# Fitting a minibinder to a GST C-terminal domain

How can a small helical protein cover a largely hydrophobic surface while also satisfying the hydroxyls and backbone groups scattered across it? That is the chemical problem posed by this site on a GST C-terminal domain-containing protein from Amorphochlora amoebiformis.

Target sequence, possibly one domain of the protein: MYRGPMDASLRADQLKSVKSYLDFLEHLLSDPKAPGADTPAADGPFCAGSKPSLGDLVAYPTFVFIDYMLPKKFGWKDVFETRPGLARWWDAMNHWEPASRVGDEVTEALISWDNDGRWERVGIEEQVKTSTNLQWSFD

Starting binder, with three helices and 68 residues: QFSFFKYIFALSRKYGIFTPEKEAEKVFKKSVKMLAKAFLGIDDDDDDDEEEEFEKFLKEKIKEFLNN

Predicted starting complex, target first:
């Protein structure tokens, strides 16, 4: 079964879901009384406090993709500018060797794919340019 | 997929689901594979269950934690 490029409407809907995800995580990270184990966010920058947990591991690769793609391909502003809890989290993750090593490797791959014209071949940039009835940036 | 990721983040925050550091690379690798498909349309064709496999993997990790 062949899968062609993602439909423009579906892609724009996924971008809307990214905004919802960012706002949800920011809410959890910025609220000192948000639900958490016995290690509230005030005790550290990570999802569960002072040390990385499963939640951090799942989120980090997503943000590596988001940090590269959203501004470069979809015209987003820096997602961390208005989200201080996420900014603190992102900085902490980038100073934790197991995460930052993966982040560097993935960023290099994203740059390589961009240089090889991969993004152009999937049609993302053309979809954004021509589907002016869809919203591509949220914030 | 983001609904499940929101759930995992909230659950991990609530219960402190700490995973061994050596398991981190496995979680990262599986997540990157799934994300490349989601954002770039890069897939293995005939294998539509990468997201499902990742969700099963995460559910198993949560179950292991709760049973300890």
């Amino acid at each position: 079964m062949y899968r062609g490029p993602m439909d423009a409407s579906l892609r724009a809907d996924q971008l809307k879901s990214v905004k919802s995800y960012l706002d949800f995580l920011e809410h959890l990270l910025s609220d000192p009384k948000a639900p958490g184990a016995d290690t509230p966010a005030a005790d550290g920058p990570f999802c569960a406090g002072s040390k990385p947990s499963l939640g951090d591991l799942v989120a980090y690769p997503t943000f590596v993709f988001i940090d590269y793609m959203l501004p470069k391909k979809f015209g987003w502003k820096d997602v961390f500018e208005t989200r201080p809890g996420l900014a603190r989290w992102w900085d902490a993750m980038n100073h934790w060797e197991p995460a930052s090593r993966v982040g560097d490797e993935v960023t290099e791959a994203l740059i390589s794919w961009d240089n090889d014209g991969r993004w152009e071949r999937v049609g993302i940039e053309e979809q954004v340019k021509t589907s002016t009835n869809l919203q591509w940036s949220f914030d | 997929q983001f609904s499940f990721f929101k759930y995992i983040f909230a659950l991990s925050r609530k219960y402190g689901i700490f995973t061994p550091e050596k398991e981190a690379e496995k979680v990262f690798k599986k997540s990157v594979k799934m994300l490349a498909k989601a954002f770039l349309g890069i897939d293995d064709d005939d294998d539509d269950d990468e997201e499902e496999e990742f969700e099963k993997f995460l559910k198993e990790k949560i179950k292991e934690f709760l049973n300890n």

All structures and binding changes here are computed predictions, not measurements. Each design mutates the parent, the best binder so far, and is compared with it. Mutations are always in the binder, and target residues are identified as such.

## Design 1: tyrosine in place of Phe28, glutamate in place of Asp45

Problem. Phe28, on the second helix, nestles among target Leu57, Tyr60, Pro61, Trp96, Ala99 and Val102. Asp45 has no lasting contact. How does the design fare?

Solution. Predicted binding is much weaker. Tyr28 keeps those neighbours and adds target Pro98, while Glu45 stays free. Burying a hydroxyl without a partner may be costly.

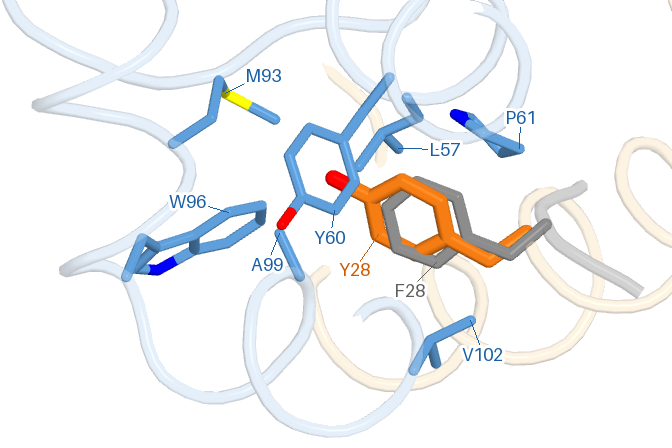
Tyrosine (new, orange) in place of Phe28 (old, gray), with target residues in blue, including Leu57, Tyr60 and Trp96. Only one of the repeated predictions is pictured each time, with dashes for its possible hydrogen bonds; the discussion ignores those that don't recur across predictions.

## Design 2: tyrosine in place of Arg13, glutamate in place of Asp46

Problem. Arg13, on the first helix, hydrogen-bonds to the backbone of target Leu28 and Cys47. Asp46 makes no consistent contact. What follows?

Solution. Computed binding goes down sharply, and no reliable complex emerges. Tyrosine probably cannot bridge backbone carbonyls as arginine's guanidinium can.

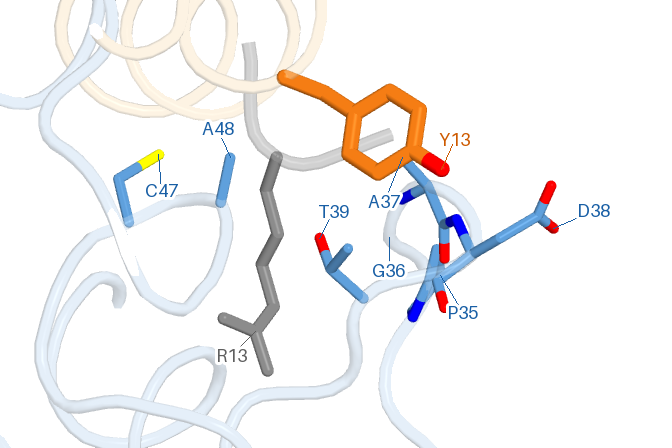
Tyrosine in place of Arg13, overlaid on the parent's pose near target Pro35, Gly36 and Cys47.

## Design 3: glutamine in place of Arg13, histidine in place of Asp46

Problem. The same backbone-bonding arginine and free aspartate change. How does this pair compare?

Solution. It gives a far poorer predicted binder, with an uncertain placement. Glutamine donates hydrogen bonds, but may be too short to supply arginine's.

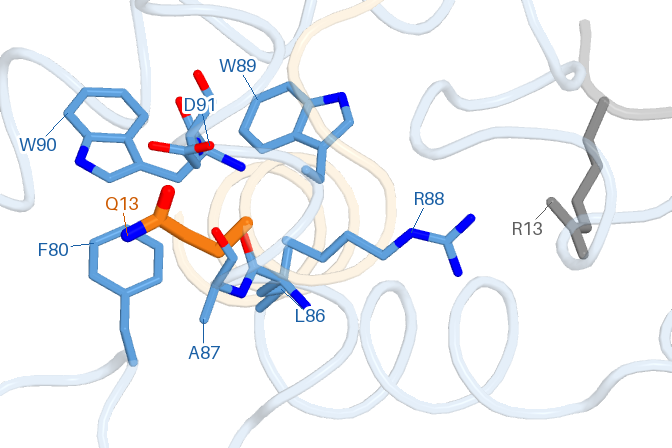
Glutamine in place of Arg13, overlaid on the parent's pose, with target Phe80, Trp89 and Trp90 drawn.

## Design 4: valine in place of Glu25, phenylalanine in place of Ile62

Problem. Glu25 grazes target Arg101, and Ile62, on the third helix, grazes target Leu54. What does more hydrophobicity do here?

Solution. Predicted binding is weaker. Val25 still only brushes the arginine, and Phe62 finds no stable partner. Binder Phe39 and Ile42 lose packing, for no evident reason.

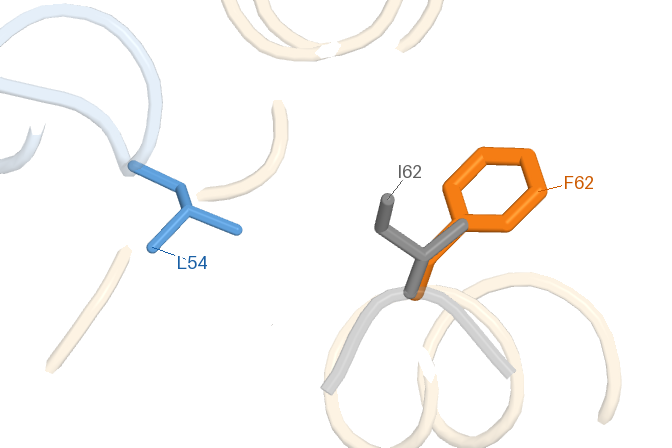
Phenylalanine in place of Ile62, beside target Leu54.

## Design 5: alanine in place of Phe18, isoleucine in place of Glu21

Problem. Phe18, in the loop after the first helix, covers target Ala48, Lys51 and Ser53. Glu21 meets target Pro98. What is the net effect?

Solution. The design is predicted to bind much more weakly. Ile21 reaches target Leu57, but Ala18 hardly meets the surface, and binder Ser12 loses its bond to target Ser53. The ring may brace this region.

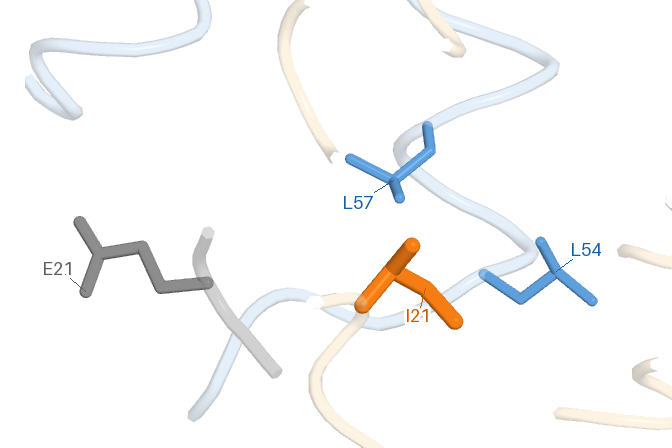
Isoleucine in place of Glu21 near target Leu54 and Leu57, with the parent overlaid on the new pose.

## Design 6: glutamate in place of Ala10, histidine in place of Ile62

Problem. Ala10 sits against target Phe24, and Ile62 skims target Leu54. How do polar replacements fare?

Solution. Computed binding drops steeply, leaving no trustworthy pose. Glutamate may be too large and charged for a spot against an aromatic ring, though histidine could contribute.

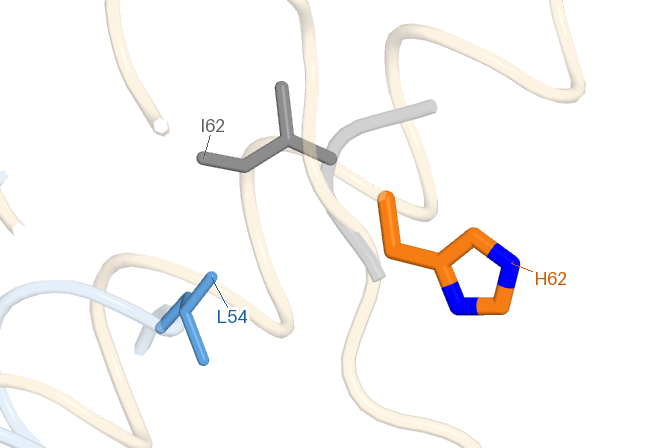
Histidine in place of Ile62, overlaid on the parent's pose beside target Leu54.

## Design 7: tyrosine in place of both Ala10 and Ser12

Problem. Ala10 touches target Phe24, while Ser12 hydrogen-bonds to target Ser53 and the Gly55 backbone. What do two rings bring?

Solution. Predicted binding is far weaker and the docking is unresolved. Crowding at either position could hold the first helix off the surface.

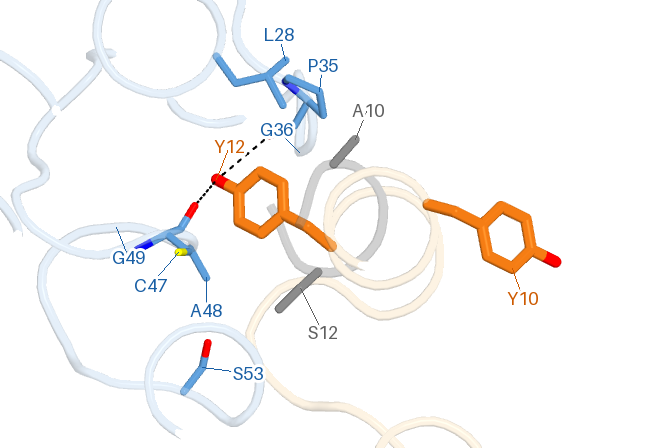
Tyrosines in place of Ser12 and Ala10, with target Leu28, Cys47 and Ser53.

## Design 8: leucine in place of Phe2, valine in place of Lys14

Problem. Phe2, near the N-terminus, lies on target Ser17, Val18 and Tyr21. Lys14 brushes target Pro35 and Gly36. Which way does the prediction move?

Solution. Computed binding goes down. Val14 settles on the proline, but Leu2 misses the serine, and binder Lys6 loses its bond to target Ser20. A broad ring may seat this end better.

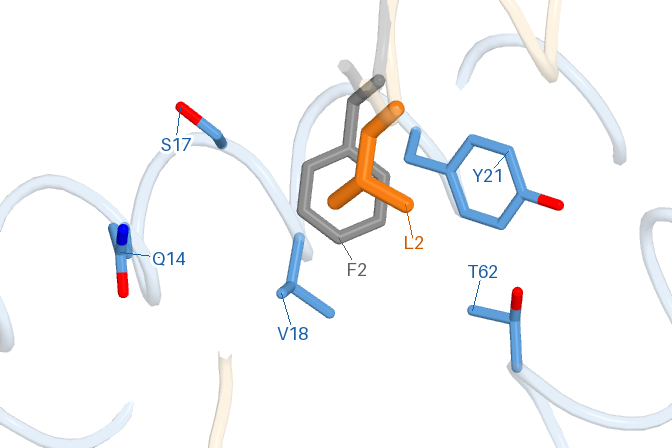
Leucine in place of Phe2, near target Ser17, Val18 and Tyr21.

## Design 9: serine in place of Leu35, isoleucine in place of Leu58

Problem. Leu35, on the second helix, contacts target Pro61, Thr62 and Phe65. Leu58, on the third, touches target Val58. What results?

Solution. Predicted binding is stronger, so this becomes the parent. Ser35 hydrogen-bonds to target Thr62, Ile58 also reaches target Leu54, and binder Ser31 gains a bond to the target Val58 backbone. Either mutation might seat the helices more snugly.

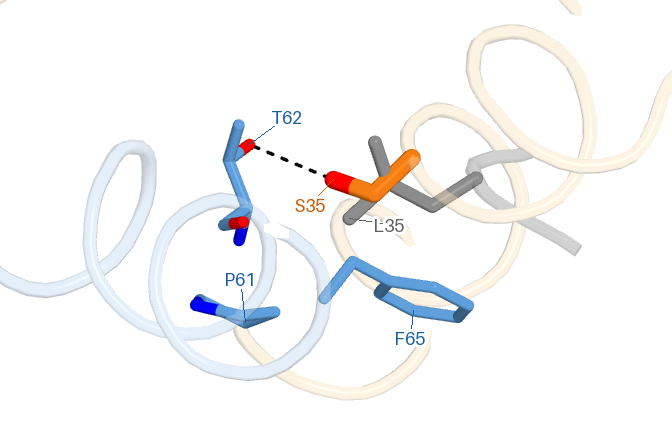
Serine in place of Leu35, with target Pro61, Thr62 and Phe65.

## Design 10: glutamate in place of Gln1, tryptophan in place of Phe5, leucine in place of Ile58

Problem. Gln1 is free, Phe5 contacts target Tyr21 and Val58, and Ile58 touches target Leu54 and Val58. How does this trio perform?

Solution. It makes a poorer predicted binder. Glu1 meets target Ser17, and Leu58 keeps isoleucine's partners. Trp5 bonds to target Thr62 but leaves Val58, perhaps an unfavorable exchange.

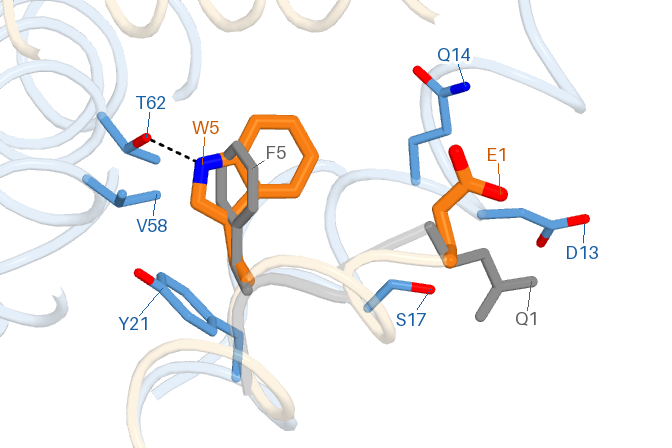
Tryptophan in place of Phe5 and glutamate in place of Gln1, with target Ser17, Tyr21, Val58 and Thr62.

## Design 11: isoleucine in place of Phe5, threonine in place of Ser12, tyrosine in place of Arg13

Problem. Phe5 rests on target Tyr21 and Val58, while Ser12 and Arg13 supply hydrogen bonds. What happens when all three change?

Solution. The design is predicted to bind more weakly. Ile5 adds target Ala59, but Thr12 loses the bond to target Ser53, and Tyr13 merely leans on target Leu28. Lost hydrogen bonds are a plausible cause.

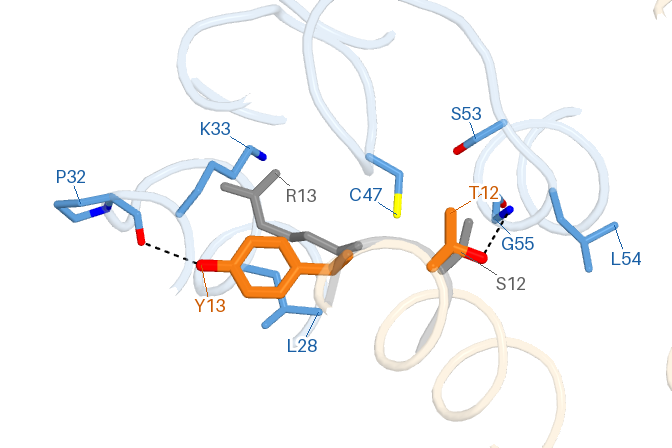
Tyrosine in place of Arg13 and threonine in place of Ser12, with target Leu28, Cys47, Ser53 and Gly55.

## Design 12: threonine in place of Val32, valine in place of Ala38

Problem. On the second helix, Val32 contacts target Pro61 and Val106, and Ala38 grazes target Met6 and Gln14. What is the outcome?

Solution. Computed binding goes up, and both mutations carry forward. Thr32 touches the target only lightly, and Val38 has no lasting contact. Binder Thr19 gains a bond to the target Leu54 backbone, but the local contacts do not explain the gain.

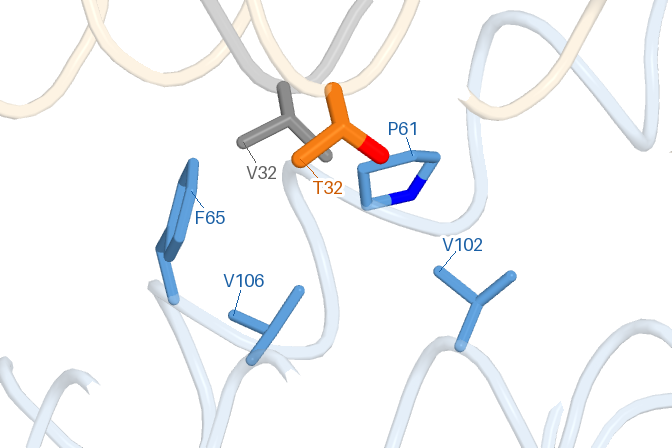
Threonine in place of Val32, with target Pro61, Phe65, Val102 and Val106.

## Design 13: valine in place of Phe9, alanine in place of Ile58

Problem. Phe9 sits among target Leu25, Leu29, Cys47, Gly55 and Ala59. Ile58 covers target Leu54 and Val58. How do smaller side chains compare?

Solution. Predicted binding is much weaker. Val9 no longer reaches target Leu29 or Ala59, and Ala58 loses contact. Both probably leave hydrophobic space unfilled.

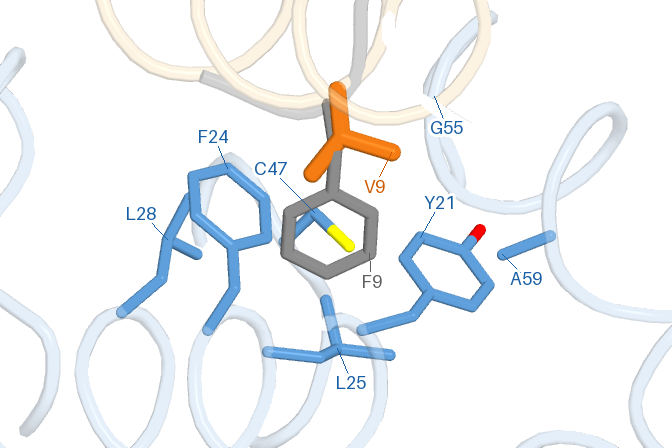
Valine in place of Phe9, among target Phe24, Leu25, Leu28 and Cys47.

## Design 14: valine in place of Thr32, tryptophan in place of Phe54

Problem. Thr32 lies lightly against target Pro61 and Val106, and binder Phe54 skims target Val58. What do these mutations do?

Solution. Computed binding goes down. Both new residues press more closely on those partners, yet binder Thr19 loses its bond to the target backbone. Together with design 12, this hints that threonine suits position 32, though neither design isolates it.

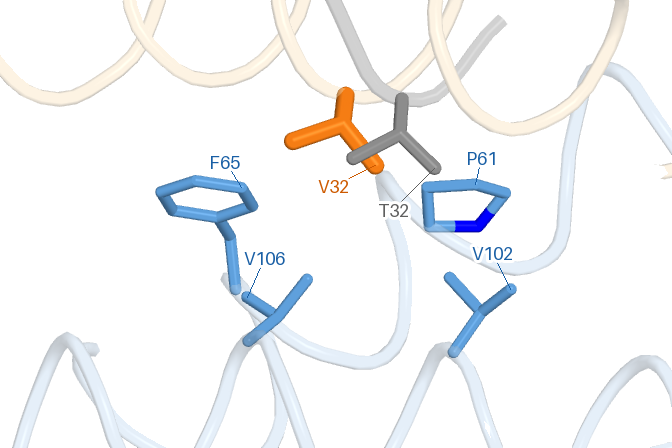
Valine in place of Thr32, with target Pro61 and Val106.

## Design 15: valine in place of Ile8, isoleucine in place of Ser35, alanine in place of Phe65

Problem. Ile8 touches target Val58, Ser35 bonds to target Thr62, and binder Phe65 grazes target Leu54. Where does this combination land?

Solution. It is a better predicted binder and becomes the parent. Val8 adds target Leu54, while Ala65 sits clear. Ile35 gives up the hydrogen bond but packs against target Pro61, Thr62 and Phe65. A better overall fit may outweigh that loss.

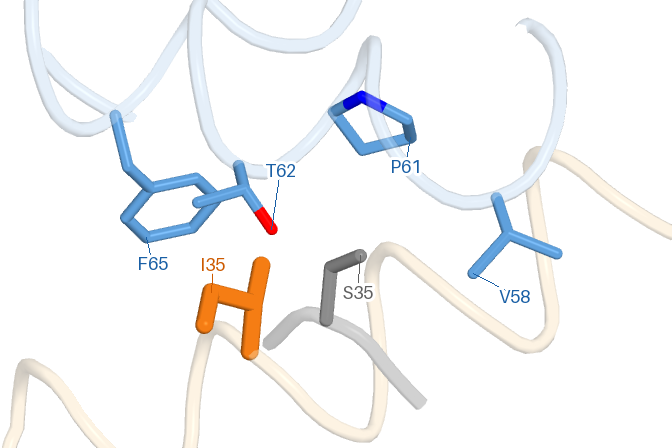
Isoleucine in place of Ser35, with target Pro61, Thr62 and Phe65.

## Design 16: glutamine in place of Lys6, serine in place of Phe39, lysine in place of Gly41

Problem. Lys6 hydrogen-bonds to target Ser20, Phe39 covers target Phe65 and Met69, and Gly41 pairs backbones with target Met6. What changes?

Solution. The design is predicted to bind far more weakly. Gln6 loses the serine bond, Ser39 leaves the methionine, and Lys41 pairs with target Gly4 instead. Any of these could loosen the interface.

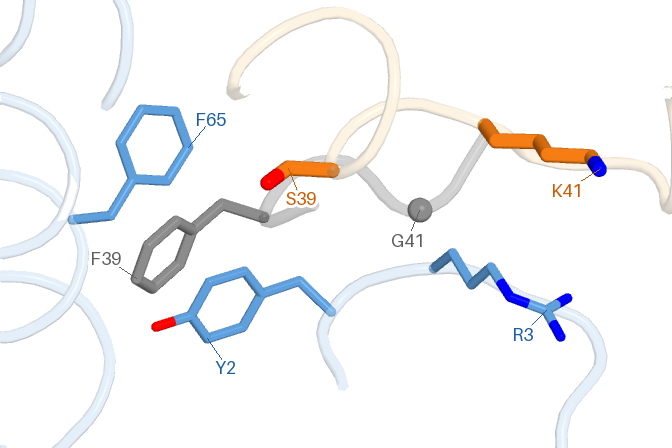
Serine in place of Phe39 and lysine in place of Gly41 near target Tyr2, Arg3 and Phe65, with the parent overlaid on the new pose.

## Design 17: arginine in place of Ala24, aspartate in place of Glu25

Problem. Early in the second helix, Ala24 contacts target Leu57 and Glu25 brushes target Arg101. How do the replacements fare?

Solution. Predicted binding is about the same, and the parent stays. Arg24 reaches target Trp96 and Asp25 forms a salt bridge with target Arg101. Binder Glu21 loses its packing, which may cancel these gains.

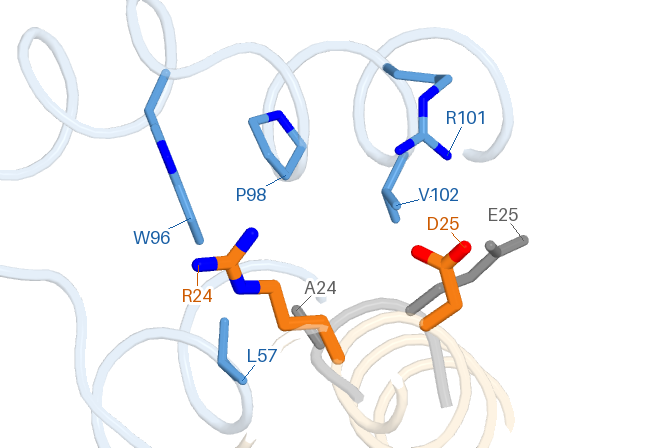
Arginine in place of Ala24 and aspartate in place of Glu25, with target Leu57, Trp96 and Arg101.

## Design 18: histidine in place of Phe2, methionine in place of Arg13, valine in place of Ile62

Problem. Phe2 covers target Val18 and Tyr21, Arg13 bonds to the target backbone, and Ile62 now rests on target Leu54. What is predicted?

Solution. Computed binding falls a long way, with no dependable pose. Methionine's side chain cannot donate arginine's hydrogen bonds, a likely factor, though the other mutations may matter too.

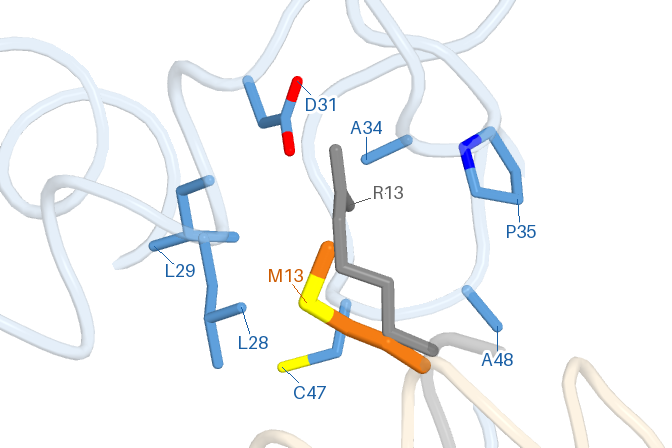
Methionine in place of Arg13, with target Leu28, Leu29 and Cys47.

## Design 19: isoleucine in place of Val8, alanine in place of Phe18

Problem. Val8 contacts target Leu54 and Val58, while Phe18 spans target Ala48, Lys51, Pro52 and Ser53. How does this design compare?

Solution. Predicted binding is much weaker and the binder shifts. Ile8 trades target Leu54 for Gly55, and Ala18 loses contact. As in design 5, the missing ring is the likely culprit.

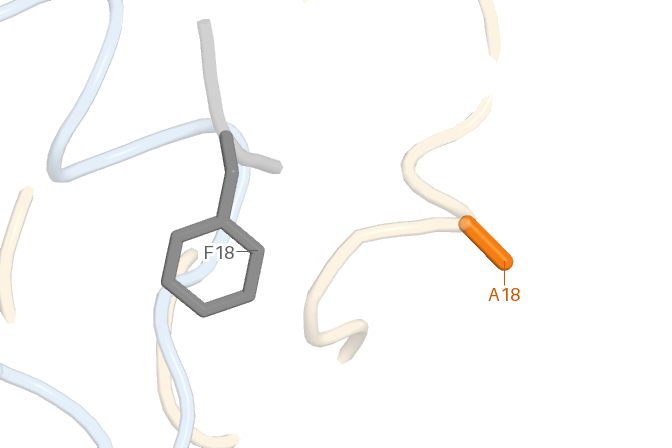
Alanine in place of Phe18, with the parent overlaid on the new pose and no target residue close enough to draw.

## What this target wants from a binder

Design 15 is the best overall, a far better predicted binder than the start, with a confidently modelled interface. It carries Val8, Thr32, Ile35, Val38, Ile58 and Ala65.

Final sequence: QFSFFKYVFALSRKYGIFTPEKEAEKVFKKSTKMIAKVFLGIDDDDDDDEEEEFEKFIKEKIKEALNN

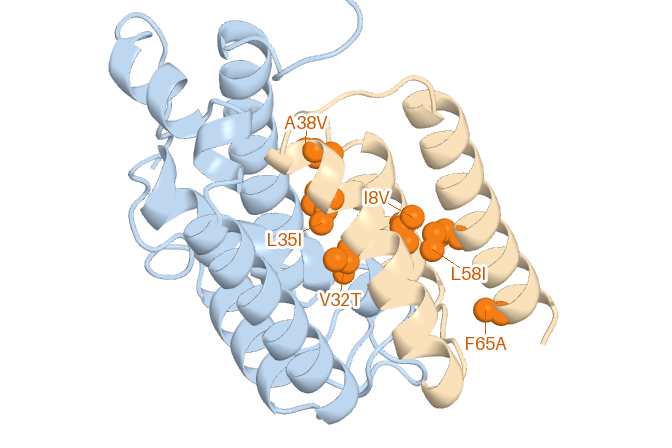
The final complex, with the target pale blue, the binder pale orange and side chains that differ from the start as orange spheres.

Because mutations come in groups, the lessons for single positions are inferences. The predictions favor phenylalanine at binder positions 2, 5, 9, 18, 28 and 39, covering hydrophobic patches and the target loop around Pro52. They also favor keeping the hydrogen-bond donors: Lys6 to target Ser20, Ser12 to target Ser53 and Gly55, and Arg13 to the target Leu28 and Cys47 backbone.

Between these anchors, compact branched side chains fit well in the models: binder Val8 and Ile58 against target Leu54 and Val58, Ile35 against target Pro61 and Phe65, and Thr32 beside target Val106. Serine also serves at binder position 35, while positions 24 and 25 tolerate charge.

The predictions argue against replacing binder Arg13, enlarging Ala10 or Ser12, shrinking the aromatic anchors, or adding a hydroxyl to Phe28. An extra contact alone is no assurance of stronger predicted binding.